# Shaping a nanobody against glutathione S-transferase U25

The target was the C-terminal domain of glutathione S-transferase U25 from Arabidopsis thaliana. The site was a helical surface with an aromatic patch bordered by charged side chains.

Target sequence: DPYQRAQAKFWGDFIDKKVYASARLIWGAKGEEHEAGKKEFIEILKTLESELGDKTYFGGETFGYVDIALIGFYSWFEAYEKFGSFSIEAECPKLIAWGKRCVERESVAKSLPDSEKIIKF

Starting nanobody: EVQLVESGGGLVQPGGSLTLSCAASGFTISHSSMAWYRQAPGKKRELVAGIIDEDKIVYMDSVKGRFTISRDNAKNSVYLQMNSLRAEDTAVYYCAAIPSSPRGGIYWGQGTLVTVSS

The predicted pose of the binder on its target:
């Protein structure tokens, strides 16, 4: 197991809570709250990009739990960019490259959206 | 400047206890995610315990029931209470922070050494 289970759980839970909460402010809030949500969303993605590092997937060489948690949000990135008038690729190019790698997988294309936080392969 | 300073490490016998502290400066830990990692010689750094925001706590399996992560927002500090220490817990322990907006990234302390002598 190249990626520690506790670390996978931490980042998966982080995504479910933080990405969701900040994204809601992009499409559902106005004024200062909207702008704060957008800034927080961008910083959360930068944090996730840092955790990804130079790895192919968050799980390293294998597609894993953290990847599954984030890829569900990836399909909404275009909508977030429209509502927030910003570019995720400009802010987090490695995450965009990662998302493209993930969606090229047949299992990802057939299995979204994620019905479990933990998927065993 | 974001800074995390760990303290409380030392030499302890198996079965003993230590409390690690992590004092944060340059940001407030309110609504931040905080974690303790450890790295033993020759091994990868691994997550020991984490707090996501203020209410979701994660522990590695081998420390559940023995270690407790907690935070004190008034002191801008995070703690790791380590009980029933074992030789396998010997490592350098690092505090990690994921500050709330507007700061991104993962910030690390310099570490504090815990040695559990067998």
């Amino acid at each position: 197991d190249p990626y520690q289970r506790a670390q996978a759980k931490f980042w998966g839970d982080f995504i479910d809570k933080k990405v969701y909460a900040s994204a809601r402010l992009i499409w559902g809030a106005k004024g200062e709250e909207h702008e704060a949500g957008k800034k927080e969303f961008i910083e959360i993605l930068k944090t996730l990009e840092s955790e990804l590092g130079d790895k192919t997937y968050f799980g390293g060489e294998t597609f894993g739990y953290v990847d599954i948690a984030l890829i569900g949000f990836y399909s909404w990135f275009e909508a977030y960019e429209k509502f927030g008038s910003f570019s995720i690729e400009a802010e987090c190019p490695k995450l965009i490259a990662w998302g493209k790698r993930c969606v090229e997988r047949e299992s990802v294309a057939k299995s979204l959206p994620d019905s479990e936080k933990i998927i065993k392969f | 400047e974001v800074q995390l300073v760990e303290s409380g490490g030392g030499l302890v016998q198996p079965g003993g206890s230590l409390t690690l502290s992590c004092a944060a400066s340059g940001f407030t830990i309110s609504h931040s995610s905080m974690a303790w990692y450890r790295q033993a010689p020759g091994k990868k750094r691994e997550l020991v315990a984490g707090i996501i925001d203020e209410d979701k706590i994660v522990y590695m399996d081998s420390v559940k029931g023995r270690f407790t992560i907690s935070r004190d927002n008034a002191k801008n500090s995070v703690y790791l209470q380590m009980n029933s220490l074992r030789a396998e817990d010997t490592a350098v322990y690092y505090c990690a922070a994921i500050p709330s907006s507007p700061r991104g990234g993962i910030y690390w302390g310099q570490g504090t050494l815990v040695t559990v002598s067998s």

Numbering runs sequentially along each chain rather than following an antibody scheme. Every structure and outcome here was computed, and none was measured at the bench.

Initially, the nanobody's S33, L47, I52, V58, I98 and I106 covered the target's F10, W11 and F14. In CDR2, D53 formed salt bridges with target K17 and K18, and K56 with target D13. Each mutant was built from and compared with the working design, the best sequence up to that point.

## 1. M34Y+D53W

Predicted affinity fell sharply with M34Y+D53W, and the starting design stayed. M34 in CDR1 had only grazed target F10, whereas D53 had paired with two target lysines, whose charge tryptophan cannot balance. No reliable pose emerged, and either substitution could have been responsible.

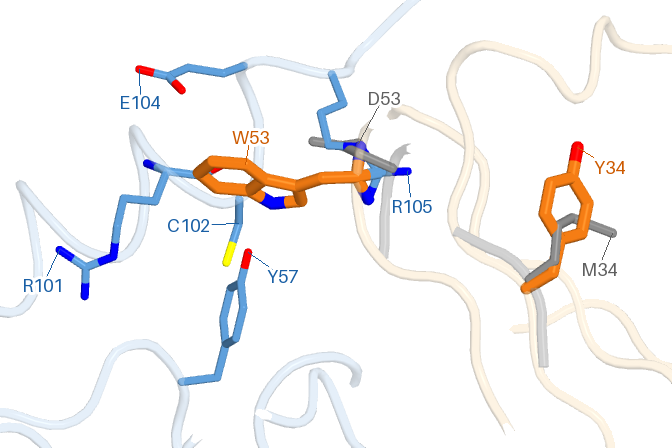
M34Y+D53W near target Y57, R101 and E104, with the old binder overlaid on the new pose, old side chains gray, new ones orange and target residues blue. Dashes in these pictures mark polar contacts in a single prediction; the text goes by what most predictions agree on, which may be fewer bonds.

## 2. R103S

R103S left predicted affinity essentially unchanged and was not kept. This CDR3 arginine had merely brushed target E43, and serine likewise brushed target K46, suggesting a peripheral position.

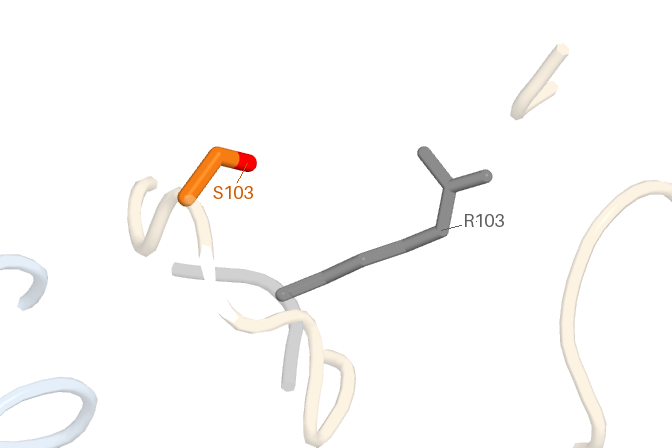
R103S, with the old binder overlaid on the new pose and no target residue near enough to draw.

## 3. G104H

G104H was predicted to boost binding slightly and entered the working design. Glycine had offered target E43 only a backbone hydrogen bond, while histidine hydrogen-bonded to E43 and lay against both E43 and K46. A polar ring plausibly suited this charged edge. Elsewhere, framework Y37 gained a hydrogen bond to target Q7.

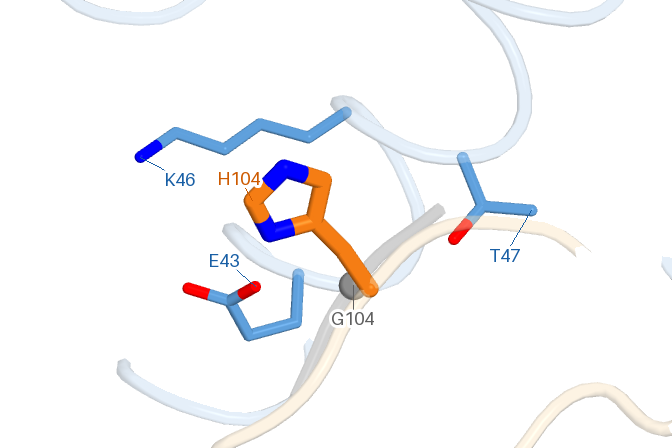
G104H beside target E43, K46 and T47.

## 4. I98G+S101D

I98G+S101D was predicted to diminish binding greatly and was discarded. In CDR3, I98 had spanned target F10, W11 and F14, and the S101 backbone had bonded to target E40. Glycine would strip away hydrophobic cover and aspartate might repel the glutamate, but no dependable pose was available to check either idea.

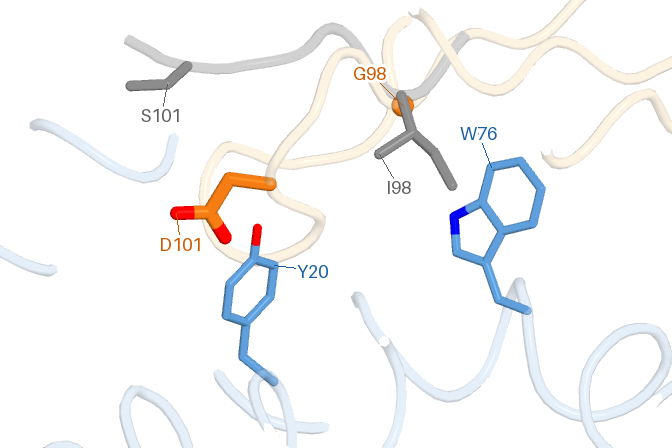
I98G+S101D near target Y20 and W76, with the old binder superimposed on the new pose.

## 5. S33R+I98T

With S33R+I98T, predicted affinity again fell steeply, so the working design stood. S33 in CDR1 had rested against target F14, part of the patch under I98. The mutant could not be placed with confidence. A bulky cation and a smaller, more polar replacement for isoleucine could each have suited that hydrophobic surface poorly.

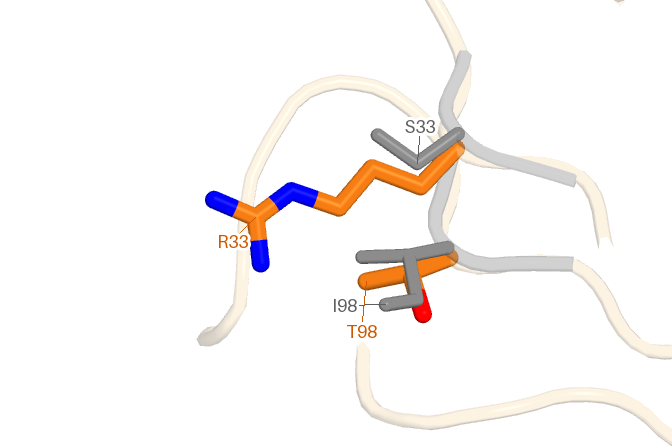
S33R+I98T, with the old binder overlaid on the new pose and no target residue within drawing range.

## 6. I52W+I106L

A large fall in predicted affinity ruled out I52W+I106L. I52 in CDR2 had fitted against target F10, D13 and F14, and I106 in CDR3 against target W11. Tryptophan may have been too large, although the uncertain pose and the accompanying leucine left the cause open.

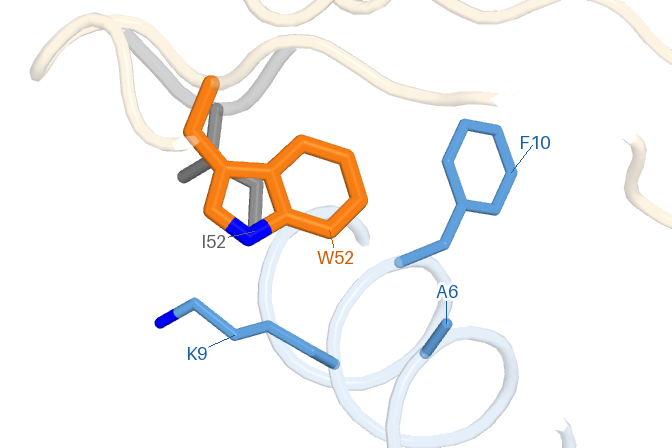
I52W near target A6, K9 and F10, with the old binder superimposed on the new pose.

## 7. S100T

S100T lowered predicted affinity and was set aside. Threonine sat more closely against target E40 than serine had, but neighbouring S101 lost its packing and backbone hydrogen bond there, and Y37 lost its bond to target Q7. The added methyl group may have shifted CDR3 unfavourably.

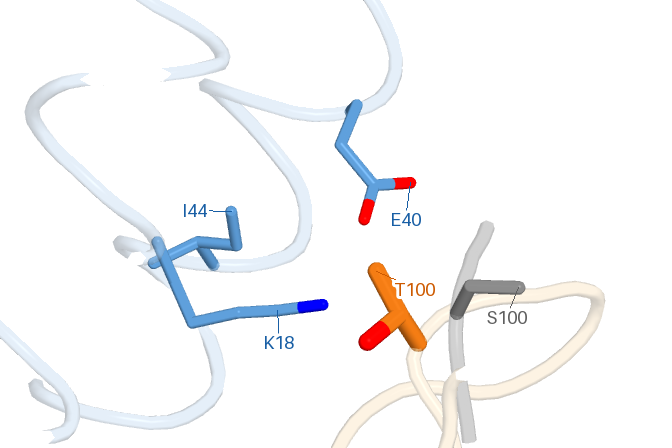
S100T among target K18, E40 and I44.

## 8. S100T+I106V

Predicted affinity rose with S100T+I106V, and both substitutions were carried forward. Position 100 still only skimmed target E40, and valine met target W11 as isoleucine had. Since S100T alone had hurt, I106V made the difference in this background. The contacts did not reveal why, though a shorter side chain may have let the loop settle.

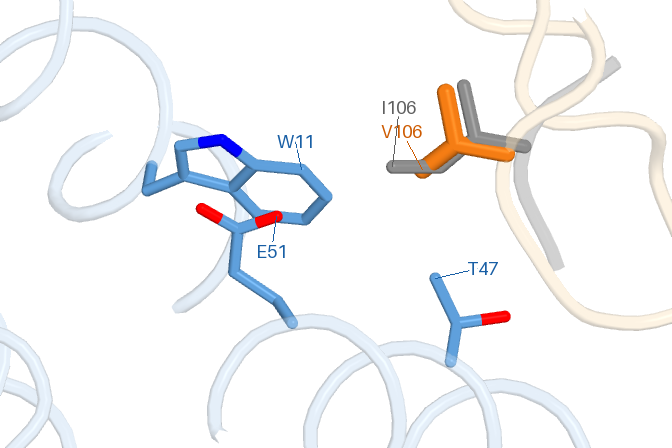
I106V beside target W11, T47 and E51.

## 9. S101I+P102R

S101I+P102R was predicted to boost binding and joined the working design. Position 101 gave up its backbone bond to target E40, and arginine, like proline, hardly reached target E43. The new contacts lay elsewhere: I52 met target K17, M60 met target Y3, and T100 met target F14. The benefit therefore looked indirect, perhaps a reseating of the nanobody.

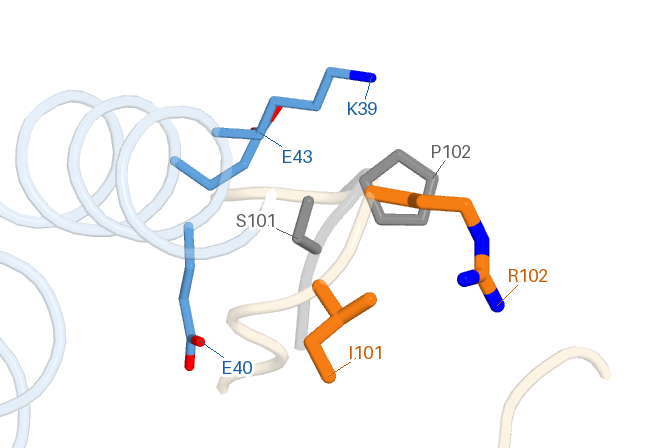
S101I+P102R near target K39, E40 and E43.

## 10. P99I+H104G

P99I+H104G sent predicted affinity far down and was dropped. I99 gained a backbone hydrogen bond to target T47, which proline had scarcely touched. Glycine kept the backbone bond to target E43 but lost histidine's additional hydrogen bond and its packing against target E43, K46 and T47. Removing proline while adding glycine may also have loosened CDR3.

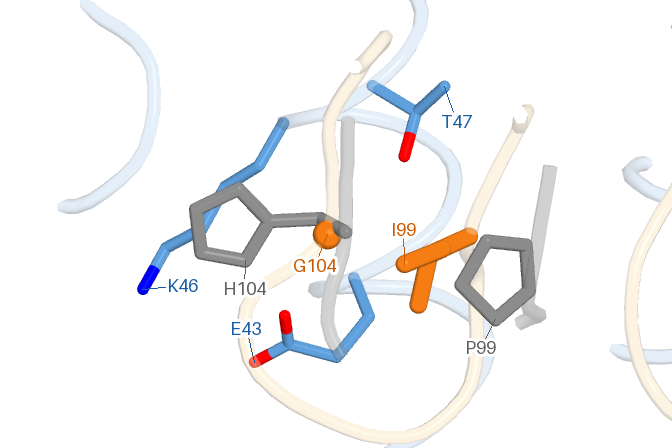
P99I+H104G with target E43, K46 and T47.

## 11. Y59L

Predicted affinity held about level with Y59L, which was not adopted. Neither side chain at this CDR2 position made a persistent target contact, consistent with the neutral result.

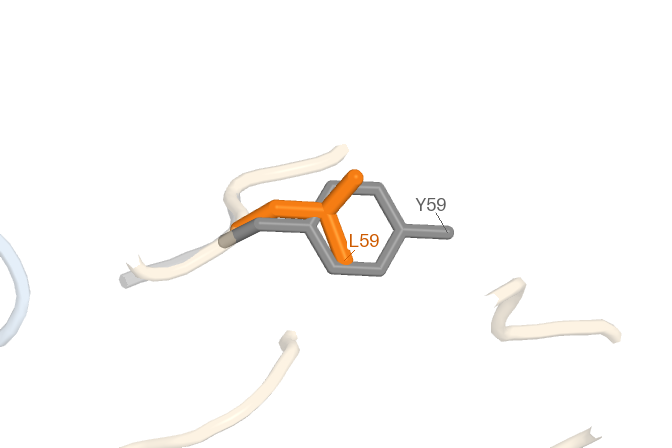
Y59L, with no target residue close enough to show.

## 12. A35I+H104N

A35I+H104N was predicted to diminish binding severely and was rejected. Asparagine preserved both hydrogen bonds to target E43 and the contact with K46, but no longer reached T47. Isoleucine, like alanine, touched target F10, while nearby S33 lost target F14. Crowding in CDR1, loss of the histidine ring, or both could have accounted for the fall.

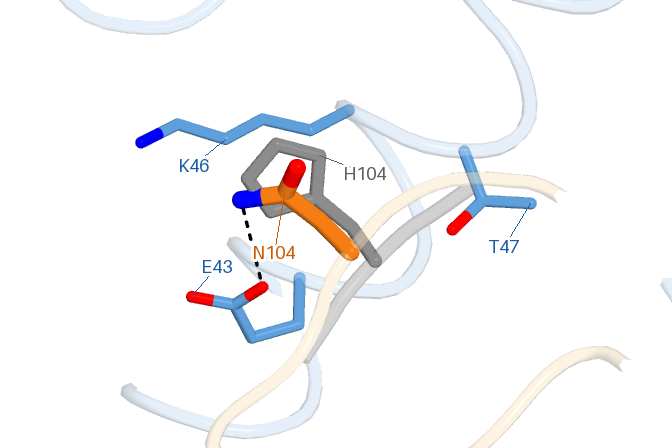
H104N beside target E43, K46 and T47.

## 13. M34V+I98W

Predicted affinity fell heavily for M34V+I98W, leaving the working design in place. Position 34 remained marginal to target F10. W98 kept target F10 and W11 but traded F14 for T47, and the nanobody's A35 came away from F10. The large ring may have fitted the patch poorly, though M34V was not tested separately.

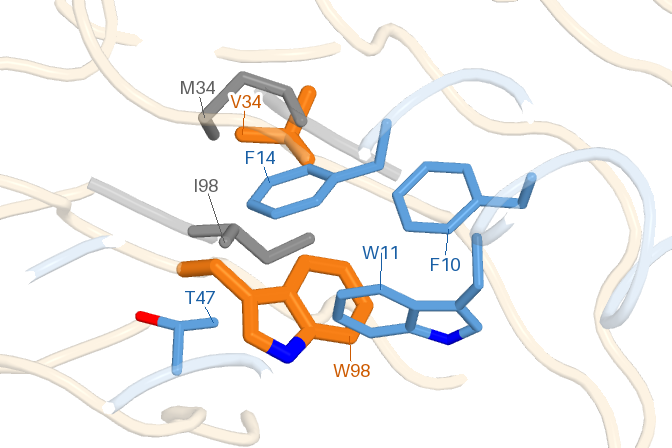
M34V+I98W with target F10, W11, F14 and T47.

## 14. I101S

The reversion I101S lowered predicted affinity, so isoleucine stayed. Both residues only grazed target E40, but with serine, T100 lost its hydrogen bond to E40, and framework E46 and M60 left target Y3. Isoleucine thus mattered in this background, probably by influencing how the loop sat.

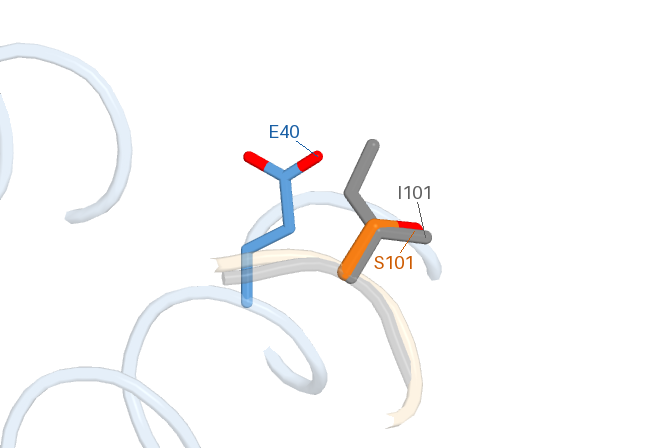
I101S next to target E40.

## 15. R103K

R103K made little difference to predicted binding and was not retained. Lysine kept the positive charge and the glancing approach to target E43. Together with R103S, this suggested that the position needed neither arginine's shape nor its charge.

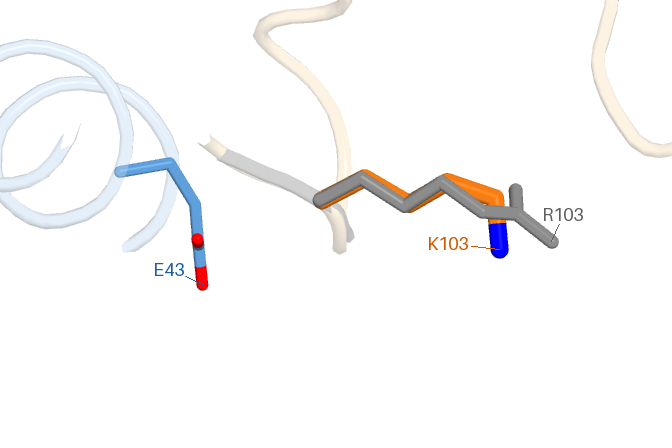
R103K next to target E43.

## 16. T100S+R102P

Predicted affinity fell sharply with T100S+R102P, and neither reversion was kept. T100 had by now been lying against target F14, E40 and I44 and hydrogen-bonding to E40, whereas serine made only faint contacts. Proline lost arginine's slight touch on target E43. The missing methyl group or a stiffer backbone could each have contributed, and the earlier loss with S100T suggested that threonine's value depended on its neighbours.

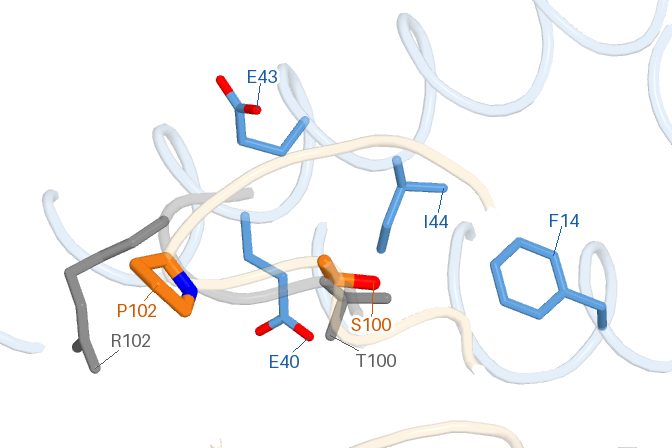
T100S+R102P among target F14, E40, E43 and I44.

## What this target wants from a binder

The best design carried S100T+S101I+P102R+G104H+I106V, all in CDR3. Its predicted affinity was far above that of the start, and its interface was modelled with confidence.

Final nanobody: EVQLVESGGGLVQPGGSLTLSCAASGFTISHSSMAWYRQAPGKKRELVAGIIDEDKIVYMDSVKGRFTISRDNAKNSVYLQMNSLRAEDTAVYYCAAIPTIRRHGVYWGQGTLVTVSS

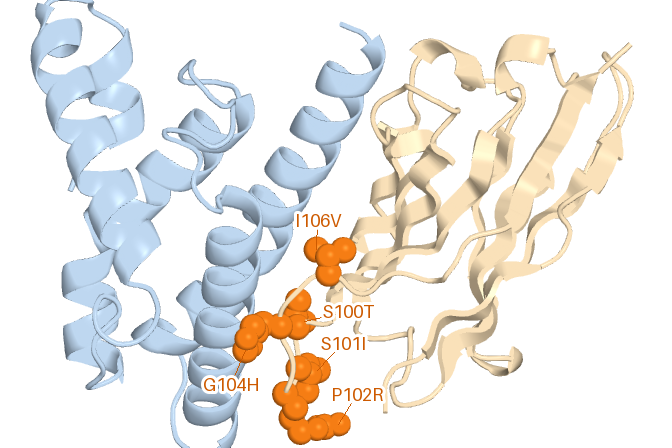
The final complex, with the target pale blue, the nanobody pale orange and side chains that differ from the start as orange spheres.

The predictions favour compact side chains over target F10, W11 and F14: small S33 and A35, with aliphatic L47, I52, I98 and V106. Around that patch they favour polar partners, with D53 and K56 pairing with target K17 and D13, and Y37 bonding to target Q7. Along the target helix from E40 to T47, they favour histidine at nanobody position 104, a backbone bond from G105, and threonine at 100 when accompanied by I101, R102 and V106.

Nanobody positions 59 and 103 tolerated the substitutions tried. The predictions argue against added bulk at 33, 35 or 52, loss of the acid at 53, and replacement of I98 by a much smaller, more polar or much larger residue, although each of those cautions rests on paired substitutions.